Client: The target is a leucine-rich repeat domain-containing protein from Salmonella enterica: MFDLIKHLNENDIEHTVSDLGNITVTGNLDLRHVSGVDALPDNLTVVGALNLSYTSITNLPDNLTFSSLDLRDTSITNLPDNLTVGEVVFLSRSSTITIPDNFSGTTVFLDA

The starting nanobody, numbered sequentially along its chain, is: EVQLVESGGGLVQAGGSLRLSCVASGIDLEDYITAWYRQPPGNERDWVATIYGSSKVYADSVKGRFTVSRDNAKNTLYLQMNSLEPEDTATYYCWDFGENIWGQGTLVTVSS

Here is the predicted structure of the unmutated complex.
């Protein structure tokens, strides 16, 4: 399982951890092409942009919060209905991802 | 320091046209997902158009009327707005995904 805290520390990425162990990344989190990103912890907040493109992730965690999210070229098949989306999710045009009926964010499908 | 500066807004009669510009410094727009958003008076910010590489995607409300483009030599993003309607009245913002950076906005007012 991917160790996000270890990654944040090794790359000097600013974050806080709540008393309950919930992680907030105070800016952007770029995990594009990072090997072994197969999962993220529940209740993760990324204040800025979260880039998960070209990762091996198959499921988004519960209660994920972000301003914008890049999911291009992942194996994600569903957006959970408990996301907090500030602006937008980018998806591959070829994606067959299932988007919840009550999804409040904007989805934008891009060529690779 | 990354900076995005919009210009070209103004007052135009319905049916008219405007071209907005967004000049970037500190990043090369060619390498990033960039977008136009707009915030109508008293309302939430809405997505307008996104450009990445040769891929261009538009909100349904502006398809066929607005065209996004980029001049890499000038590091400038453009929004050509044709057949303007009073409902297009808003402050228009340029945005960059990678740095999660917004410009200060340029006001477009479309009079009936």
């Amino acid at each position: 399982m991917f160790d996000l805290i270890k990654h944040l520390n090794e790359n000097d990425i600013e974050h806080t951890v709540s008393d309950l162990g919930n992680i907030t990344v105070t800016g952007n989190l770029d995990l594009r092409h990072v090997s072994g990103v197969d999962a993220l912890p529940d209740n993760l907040t990324v204040v800025g942009a979260l880039n998960l493109s070209y990762t091996s992730i198959t499921n988004l965690p519960d209660n994920l919060t972000f301003s914008s999210l890049d999911l291009r070229d992942t194996s994600i098949t569903n957006l959970p209905d408990n996301l907090t989306v500030g602006e937008v999710v980018f998806l591959s045009r070829s994606s067959t991802i299932t988007i919840p009926d009550n999804f409040s964010g904007t989805t934008v499908f891009l060529d690779a | 320091e990354v900076q995005l500066v919009e210009s070209g807004g103004g007052l135009v009669q319905a049916g008219g046209s405007l071209r907005l510009s967004c000049v970037a410094s500190g990043i090369d727009l060619e390498d990033y997902i960039t977008a136009w958003y707009r915030q109508p008076p008293g309302n939430e910010r809405d997505w307008v158009a996104t450009i990445y590489g040769s891929s261009k995607v538009y909100a349904d409300s502006v398809k066929g009327r607005f065209t996004v483009s980029r001049d890499n030599a000038k590091n400038t993003l453009y929004l050509q707005m044709n057949s303007l309607e009073p409902e297009d009245t808003a402050t228009y913002y340029c945005w960059d995904f990678g740095e999660n950076i917004w410009g200060q906005g340029t006001l477009v007012t479309v009079s009936s």

Consultant: Every structure and effect here comes from computational prediction rather than measurement.

Client: The first trial takes the binder's Ser55 to Thr and Phe97 to Tyr. Ser55, in CDR2, grazes target Arg93, Leu110 and Asp111. Phe97, in CDR3, rests against target Ala49, Asn51, Ser68, Leu69, Asp70 and Phe90. What happens?

Consultant: Predicted binding is much weaker, and the nanobody cannot be placed with confidence. This trial cannot separate the two substitutions. The starting design remains the reference, our best so far.

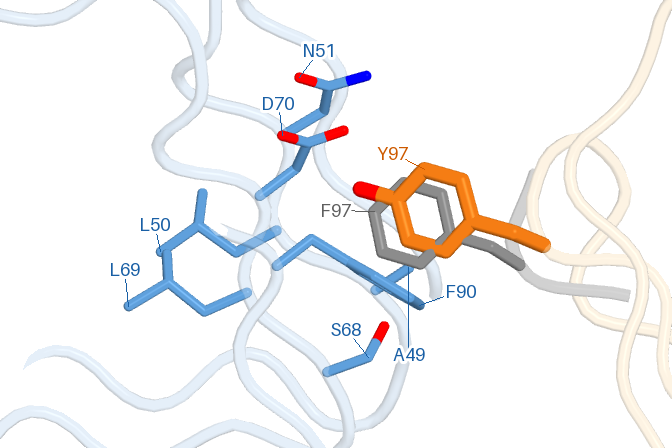
Phe97 to Tyr, with the old side chain gray, the new one orange, and target residues including Asn51, Asp70 and Phe90 blue. Only one of the repeated predictions is pictured each time, with dashes for its possible hydrogen bonds; some don't hold up in repeat predictions, and the text doesn't count them.

Client: What about Lys56 to Ile with Gly98 to Asp? Lys56, in CDR2, has no lasting target contact, and Gly98, in CDR3, brushes target Asn28.

Consultant: Computed binding goes up, and both substitutions enter the reference. Ile56 still makes no lasting contact, while Asp98 brushes target Asn28 and Arg32. Attraction to that arginine may help, but neither substitution can be credited alone.

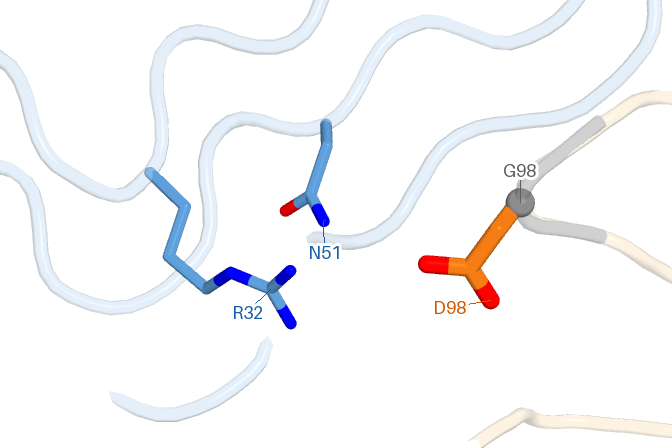
Gly98 to Asp, with target Arg32 and Asn51.

Client: And Glu99 to Asp? This CDR3 residue hydrogen-bonds to target Asn28 through its backbone.

Consultant: That variant is predicted to bind worse, so Glu99 stays. The hydrogen bond survives, and the contacts don't explain the cost of the shorter side chain.

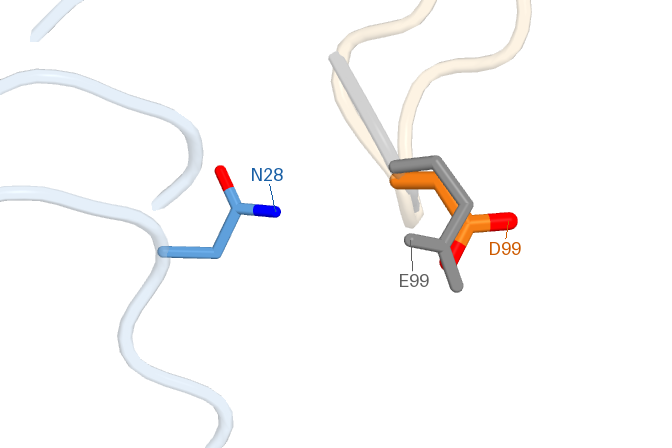
Glu99 to Asp, with target Asn28.

Client: Thr34, in CDR1, has no consistent contact with the target. What does Thr34 to Val do?

Consultant: Predicted binding is about the same, and the reference stands. Valine is similar in size and also stays off the target. Binder Thr50 loses its contact with target Val108, at no evident cost.

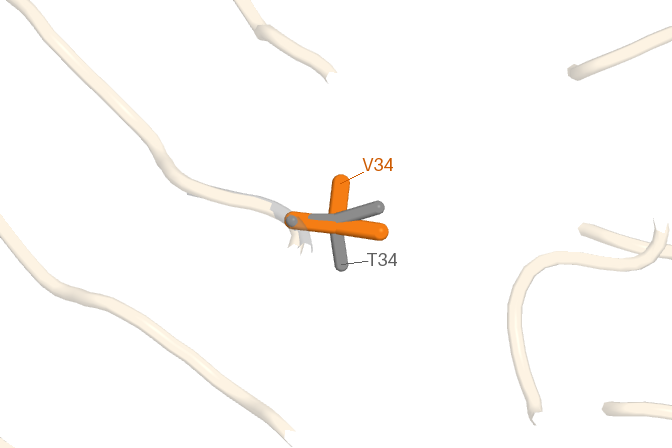
Thr34 to Val, with no target residue close enough to draw.

Client: How about Phe97 to Ile, where the ring lies across the target strands carrying Asn51, Asp70 and Phe90?

Consultant: Computed binding drops sharply. Of the ring's partners, Ile97 keeps only Phe90. Binder Trp95 trades target Phe90 for Glu87, and binder Asp98 comes near the like-charged target Asp70. A branched side chain probably cannot cover the surface that the flat ring does. Phe97 stays.

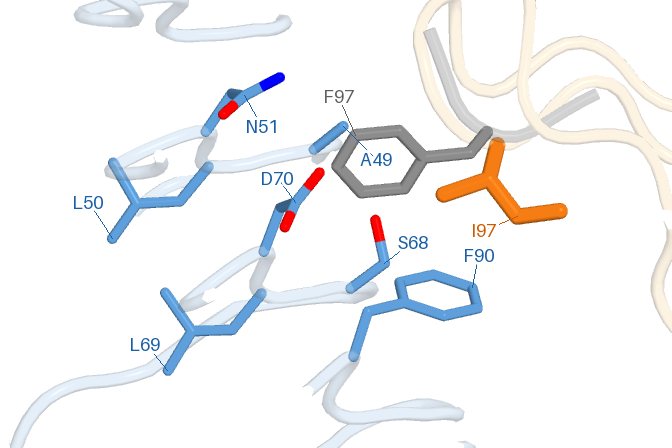
Phe97 to Ile, with target Ala49, Asn51, Ser68, Asp70 and Phe90.

Client: And Phe97 to Tyr alone, against that same patch?

Consultant: Predicted binding is far weaker, with no reliable placement, so it is dropped. Tyrosine adds only a hydroxyl, which suggests the site lacks room or a hydrogen-bonding partner for it. This substitution could by itself account for the first trial's result.

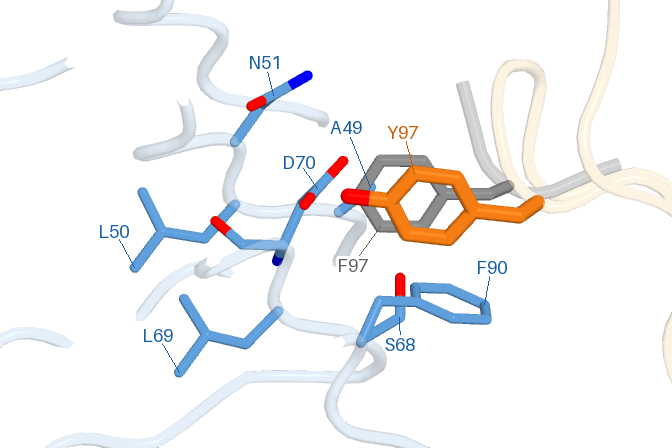
Phe97 to Tyr, with target Asn51, Ser68, Asp70 and Phe90.

Client: What of Ser55 to His? In the current reference, the serine sits against target Asp111 and hydrogen-bonds to its backbone.

Consultant: The design is predicted to bind much worse, and Ser55 is retained. His55 hydrogen-bonds to target Arg93 but loses both interactions with Asp111. The ring may be too bulky to nestle against that loop.

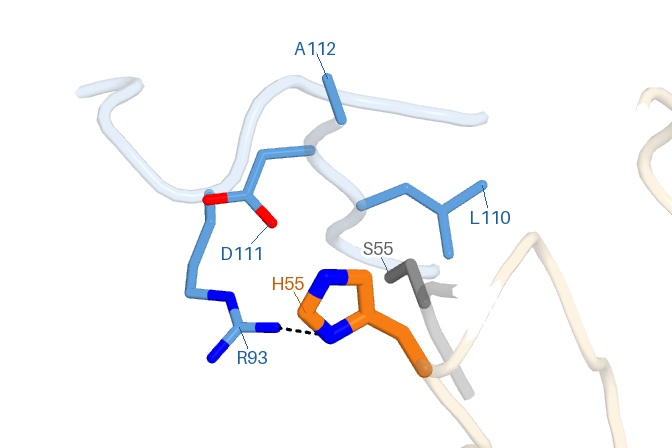
Ser55 to His, with target Arg93, Leu110 and Asp111.

Client: Tyr52, in CDR2, leans on target Arg72. How does Tyr52 to Arg fare?

Consultant: Computed binding goes down. Arg52 still lies against Arg72, but now two positive charges are close together. Repulsion is a likely cause, perhaps along with losing the aromatic ring. The reference keeps Tyr52.

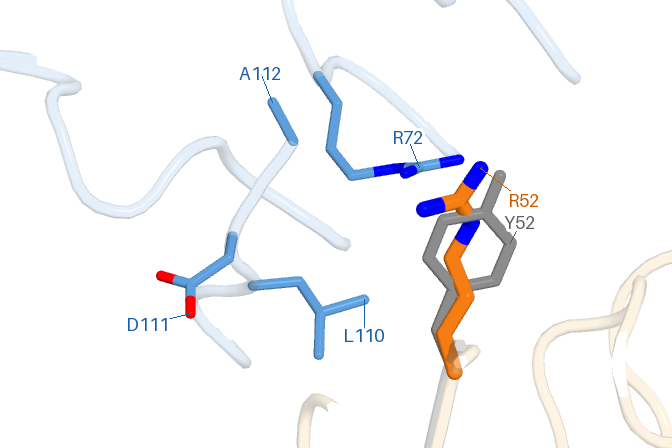
Tyr52 to Arg, with target Arg72 and Leu110.

Client: Suppose Phe97 to Tyr and Glu99 to Asp come together, altering the ring beside target Phe90 and the residue bonded to target Asn28?

Consultant: Predicted binding is much weaker, and no dependable arrangement emerges. Each substitution is unfavorable alone, and there is no sign that they compensate for each other. Neither is kept.

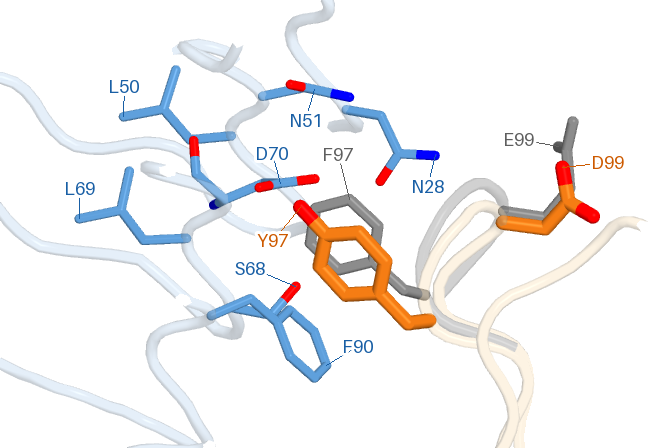
Phe97 to Tyr and Glu99 to Asp, with target Asn28, Asn51, Asp70 and Phe90.

Client: What about Phe97 to Trp with Asn100 to Lys? Phe97 covers its usual patch, while Asn100, also in CDR3, lightly touches target Asn28, Gly48, Ala49 and Ser67.

Consultant: Computed binding falls steeply, so the reference is unchanged. The nanobody docks differently, with Trp97 against target Val47, Thr65, Phe66 and Ser67, and Lys100 against Thr84. The original fit seems disrupted, though the pair doesn't reveal each substitution's part.

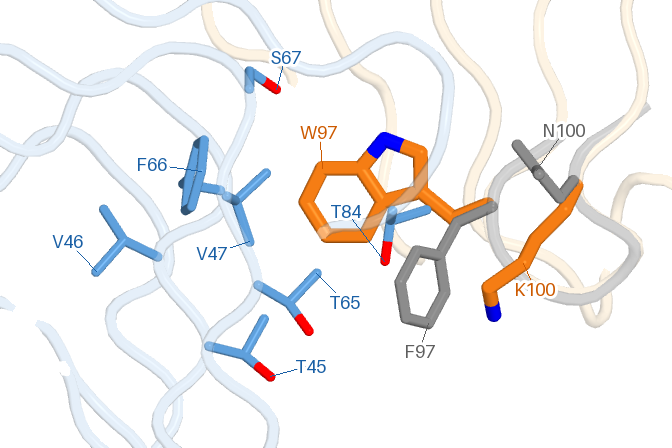
Phe97 to Trp and Asn100 to Lys, with the old binder overlaid on the new pose, near target Val47, Phe66 and Thr84.

Client: Then Phe97 to Trp by itself, replacing the ring that touches target Ser68, Asp70 and Phe90?

Consultant: It is predicted to bind far worse and has no trustworthy placement. The double ring is probably too large. Since isoleucine and tyrosine also fare poorly, the site appears to select for phenylalanine's particular shape, and Phe97 remains.

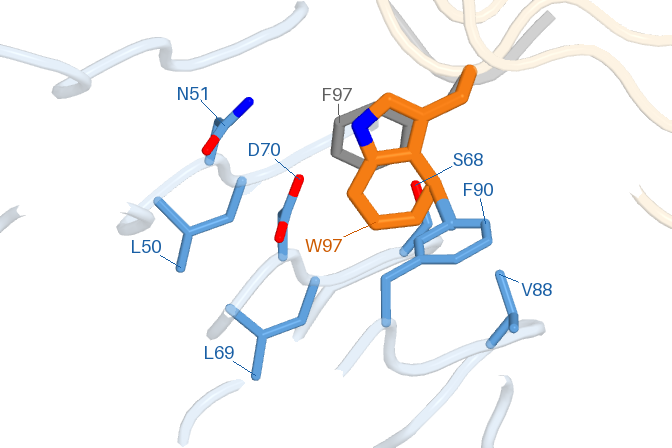
Phe97 to Trp, with target Ser68, Asp70, Val88 and Phe90.

Client: Trp95, in CDR3, contacts target Ser68, Val88 and Phe90. What does Trp95 to Val do?

Consultant: Predicted binding is weaker, so Trp95 stays. Val95 makes no lasting target contact. Binder Phe97 gains target Val88 but loses Ala49, Asn51 and Leu69, and binder Ile33 picks up target Arg72. The tryptophan likely both covers the target and holds Phe97 in position.

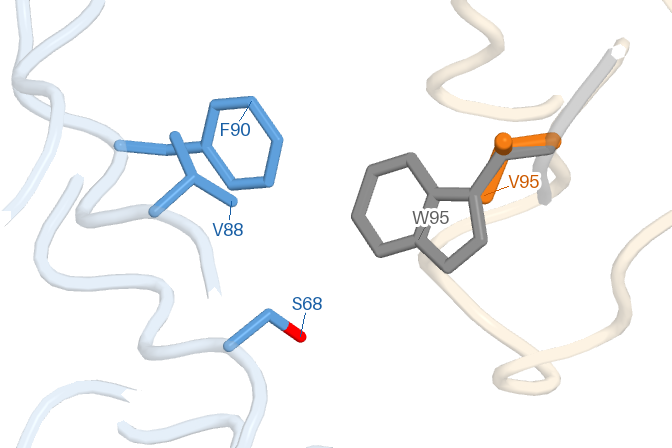
Trp95 to Val, with target Ser68, Val88 and Phe90.

Client: And the binder's Tyr32 to Arg, in CDR1? The tyrosine has no consistent target contact.

Consultant: The variant is predicted to bind better and becomes the reference. The arginine has no consistent contact either, though binder Tyr52 now touches target Leu110. An indirect effect through loop shape or charge is possible, but the contacts don't settle it.

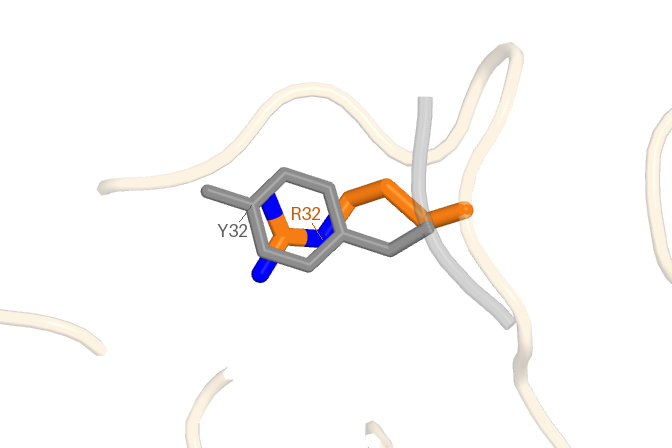
Binder Tyr32 to Arg, with no target residue close enough to draw.

Client: What about Ser55 to Ala with Val57 to Phe, both in CDR2? Ser55 touches target Asp111, and Val57 rests on target Val108.

Consultant: Computed binding goes down a long way, and the nanobody's position becomes uncertain. Losing the serine's hydroxyl or crowding Val108 could be responsible, but neither is isolated. Both substitutions are discarded.

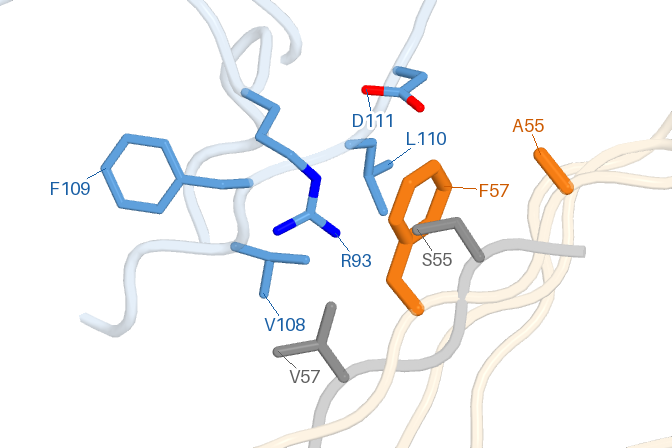
Val57 to Phe and Ser55 to Ala, with target Arg93, Val108 and Asp111.

Client: Binder Asp98 grazes target Asn28, Arg32 and Asn51. How does Asp98 to Glu compare?

Consultant: Predicted binding is essentially unchanged, and Asp98 stays. The longer Glu98 approaches the like-charged target Asp30 without a clear penalty, so this peripheral position seems to tolerate either acid.

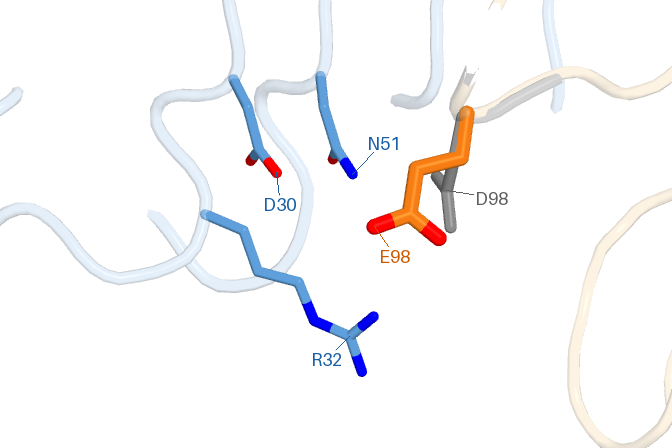
Asp98 to Glu, with target Asp30, Arg32 and Asn51.

Client: Ile33, in CDR1, sits against target Phe90 and Leu110. What happens with Ile33 to Gln?

Consultant: Predicted binding is far weaker, with no convincing placement. A polar amide is probably a poor partner for those hydrophobic side chains, since burying it costs hydrogen bonds to water. Ile33 is kept.

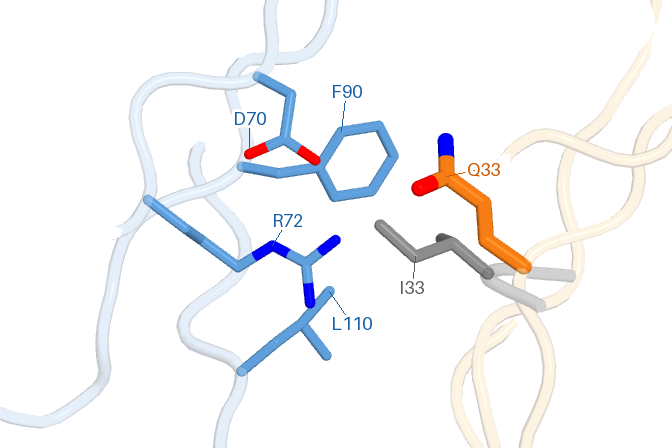
Ile33 to Gln, with target Arg72, Phe90 and Leu110.

Client: And Ser55 to Asp, where the serine lies against target Asp111?

Consultant: Computed binding goes up, making this the reference. Asp55 forms a salt bridge with target Arg93, stays against Asp111 and hydrogen-bonds to its backbone. Those interactions apparently outweigh the nearby negative charge of Asp111. Unlike histidine, the compact aspartate engages Arg93 without giving up Asp111.

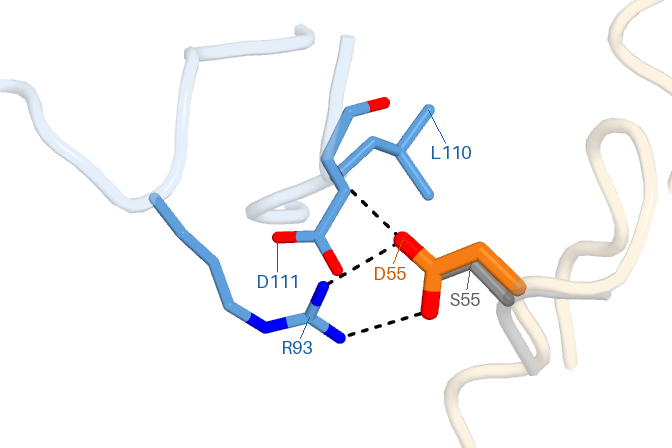
Ser55 to Asp, with target Arg93, Leu110 and Asp111.

Client: Which design is best overall?

Consultant: The one carrying Tyr32 to Arg, Ser55 to Asp, Lys56 to Ile and Gly98 to Asp. It is predicted to bind much better than the start, with a confidently modelled interface. Its sequence is: EVQLVESGGGLVQAGGSLRLSCVASGIDLEDRITAWYRQPPGNERDWVATIYGSDIVYADSVKGRFTVSRDNAKNTLYLQMNSLEPEDTATYYCWDFDENIWGQGTLVTVSS

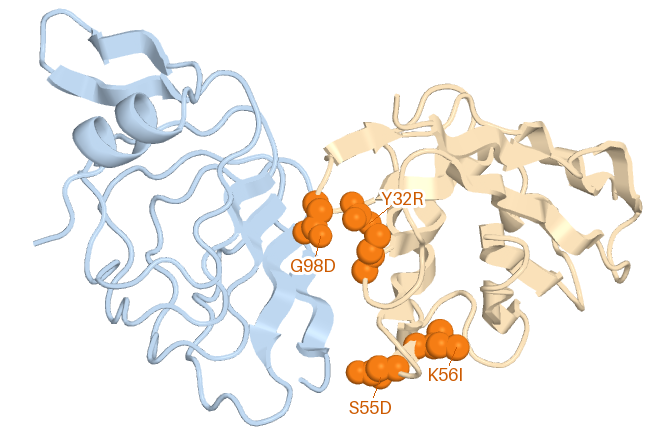
The final complex, with the target pale blue, the binder pale orange and the side chains that differ from the start as orange spheres.

Client: So what does this target want from a binder?

Consultant: The predictions favor hydrophobic cover over the target's strands. That means phenylalanine at binder position 97, spanning Ala49, Asn51, Ser68, Leu69, Asp70 and Phe90, with a large ring at 95 over Ser68, Val88 and Phe90. A nonpolar residue such as Ile33 suits target Phe90 and Leu110. Binder Trp47, Thr50 and Val57 cover target Val108, while framework Arg45 and Trp102 meet target Glu87, though none of these is varied alone.

Around that core, the predictions favor aspartate at binder position 55 for target Arg93, tyrosine at 52 against target Arg72, and glutamate at 99. Either acid serves at 98, and arginine at 32 helps without a lasting contact of its own. They argue against isoleucine, tyrosine or tryptophan at 97, a small residue at 95, a polar one at 33, histidine at 55, aspartate at 99, and a positive charge facing target Arg72.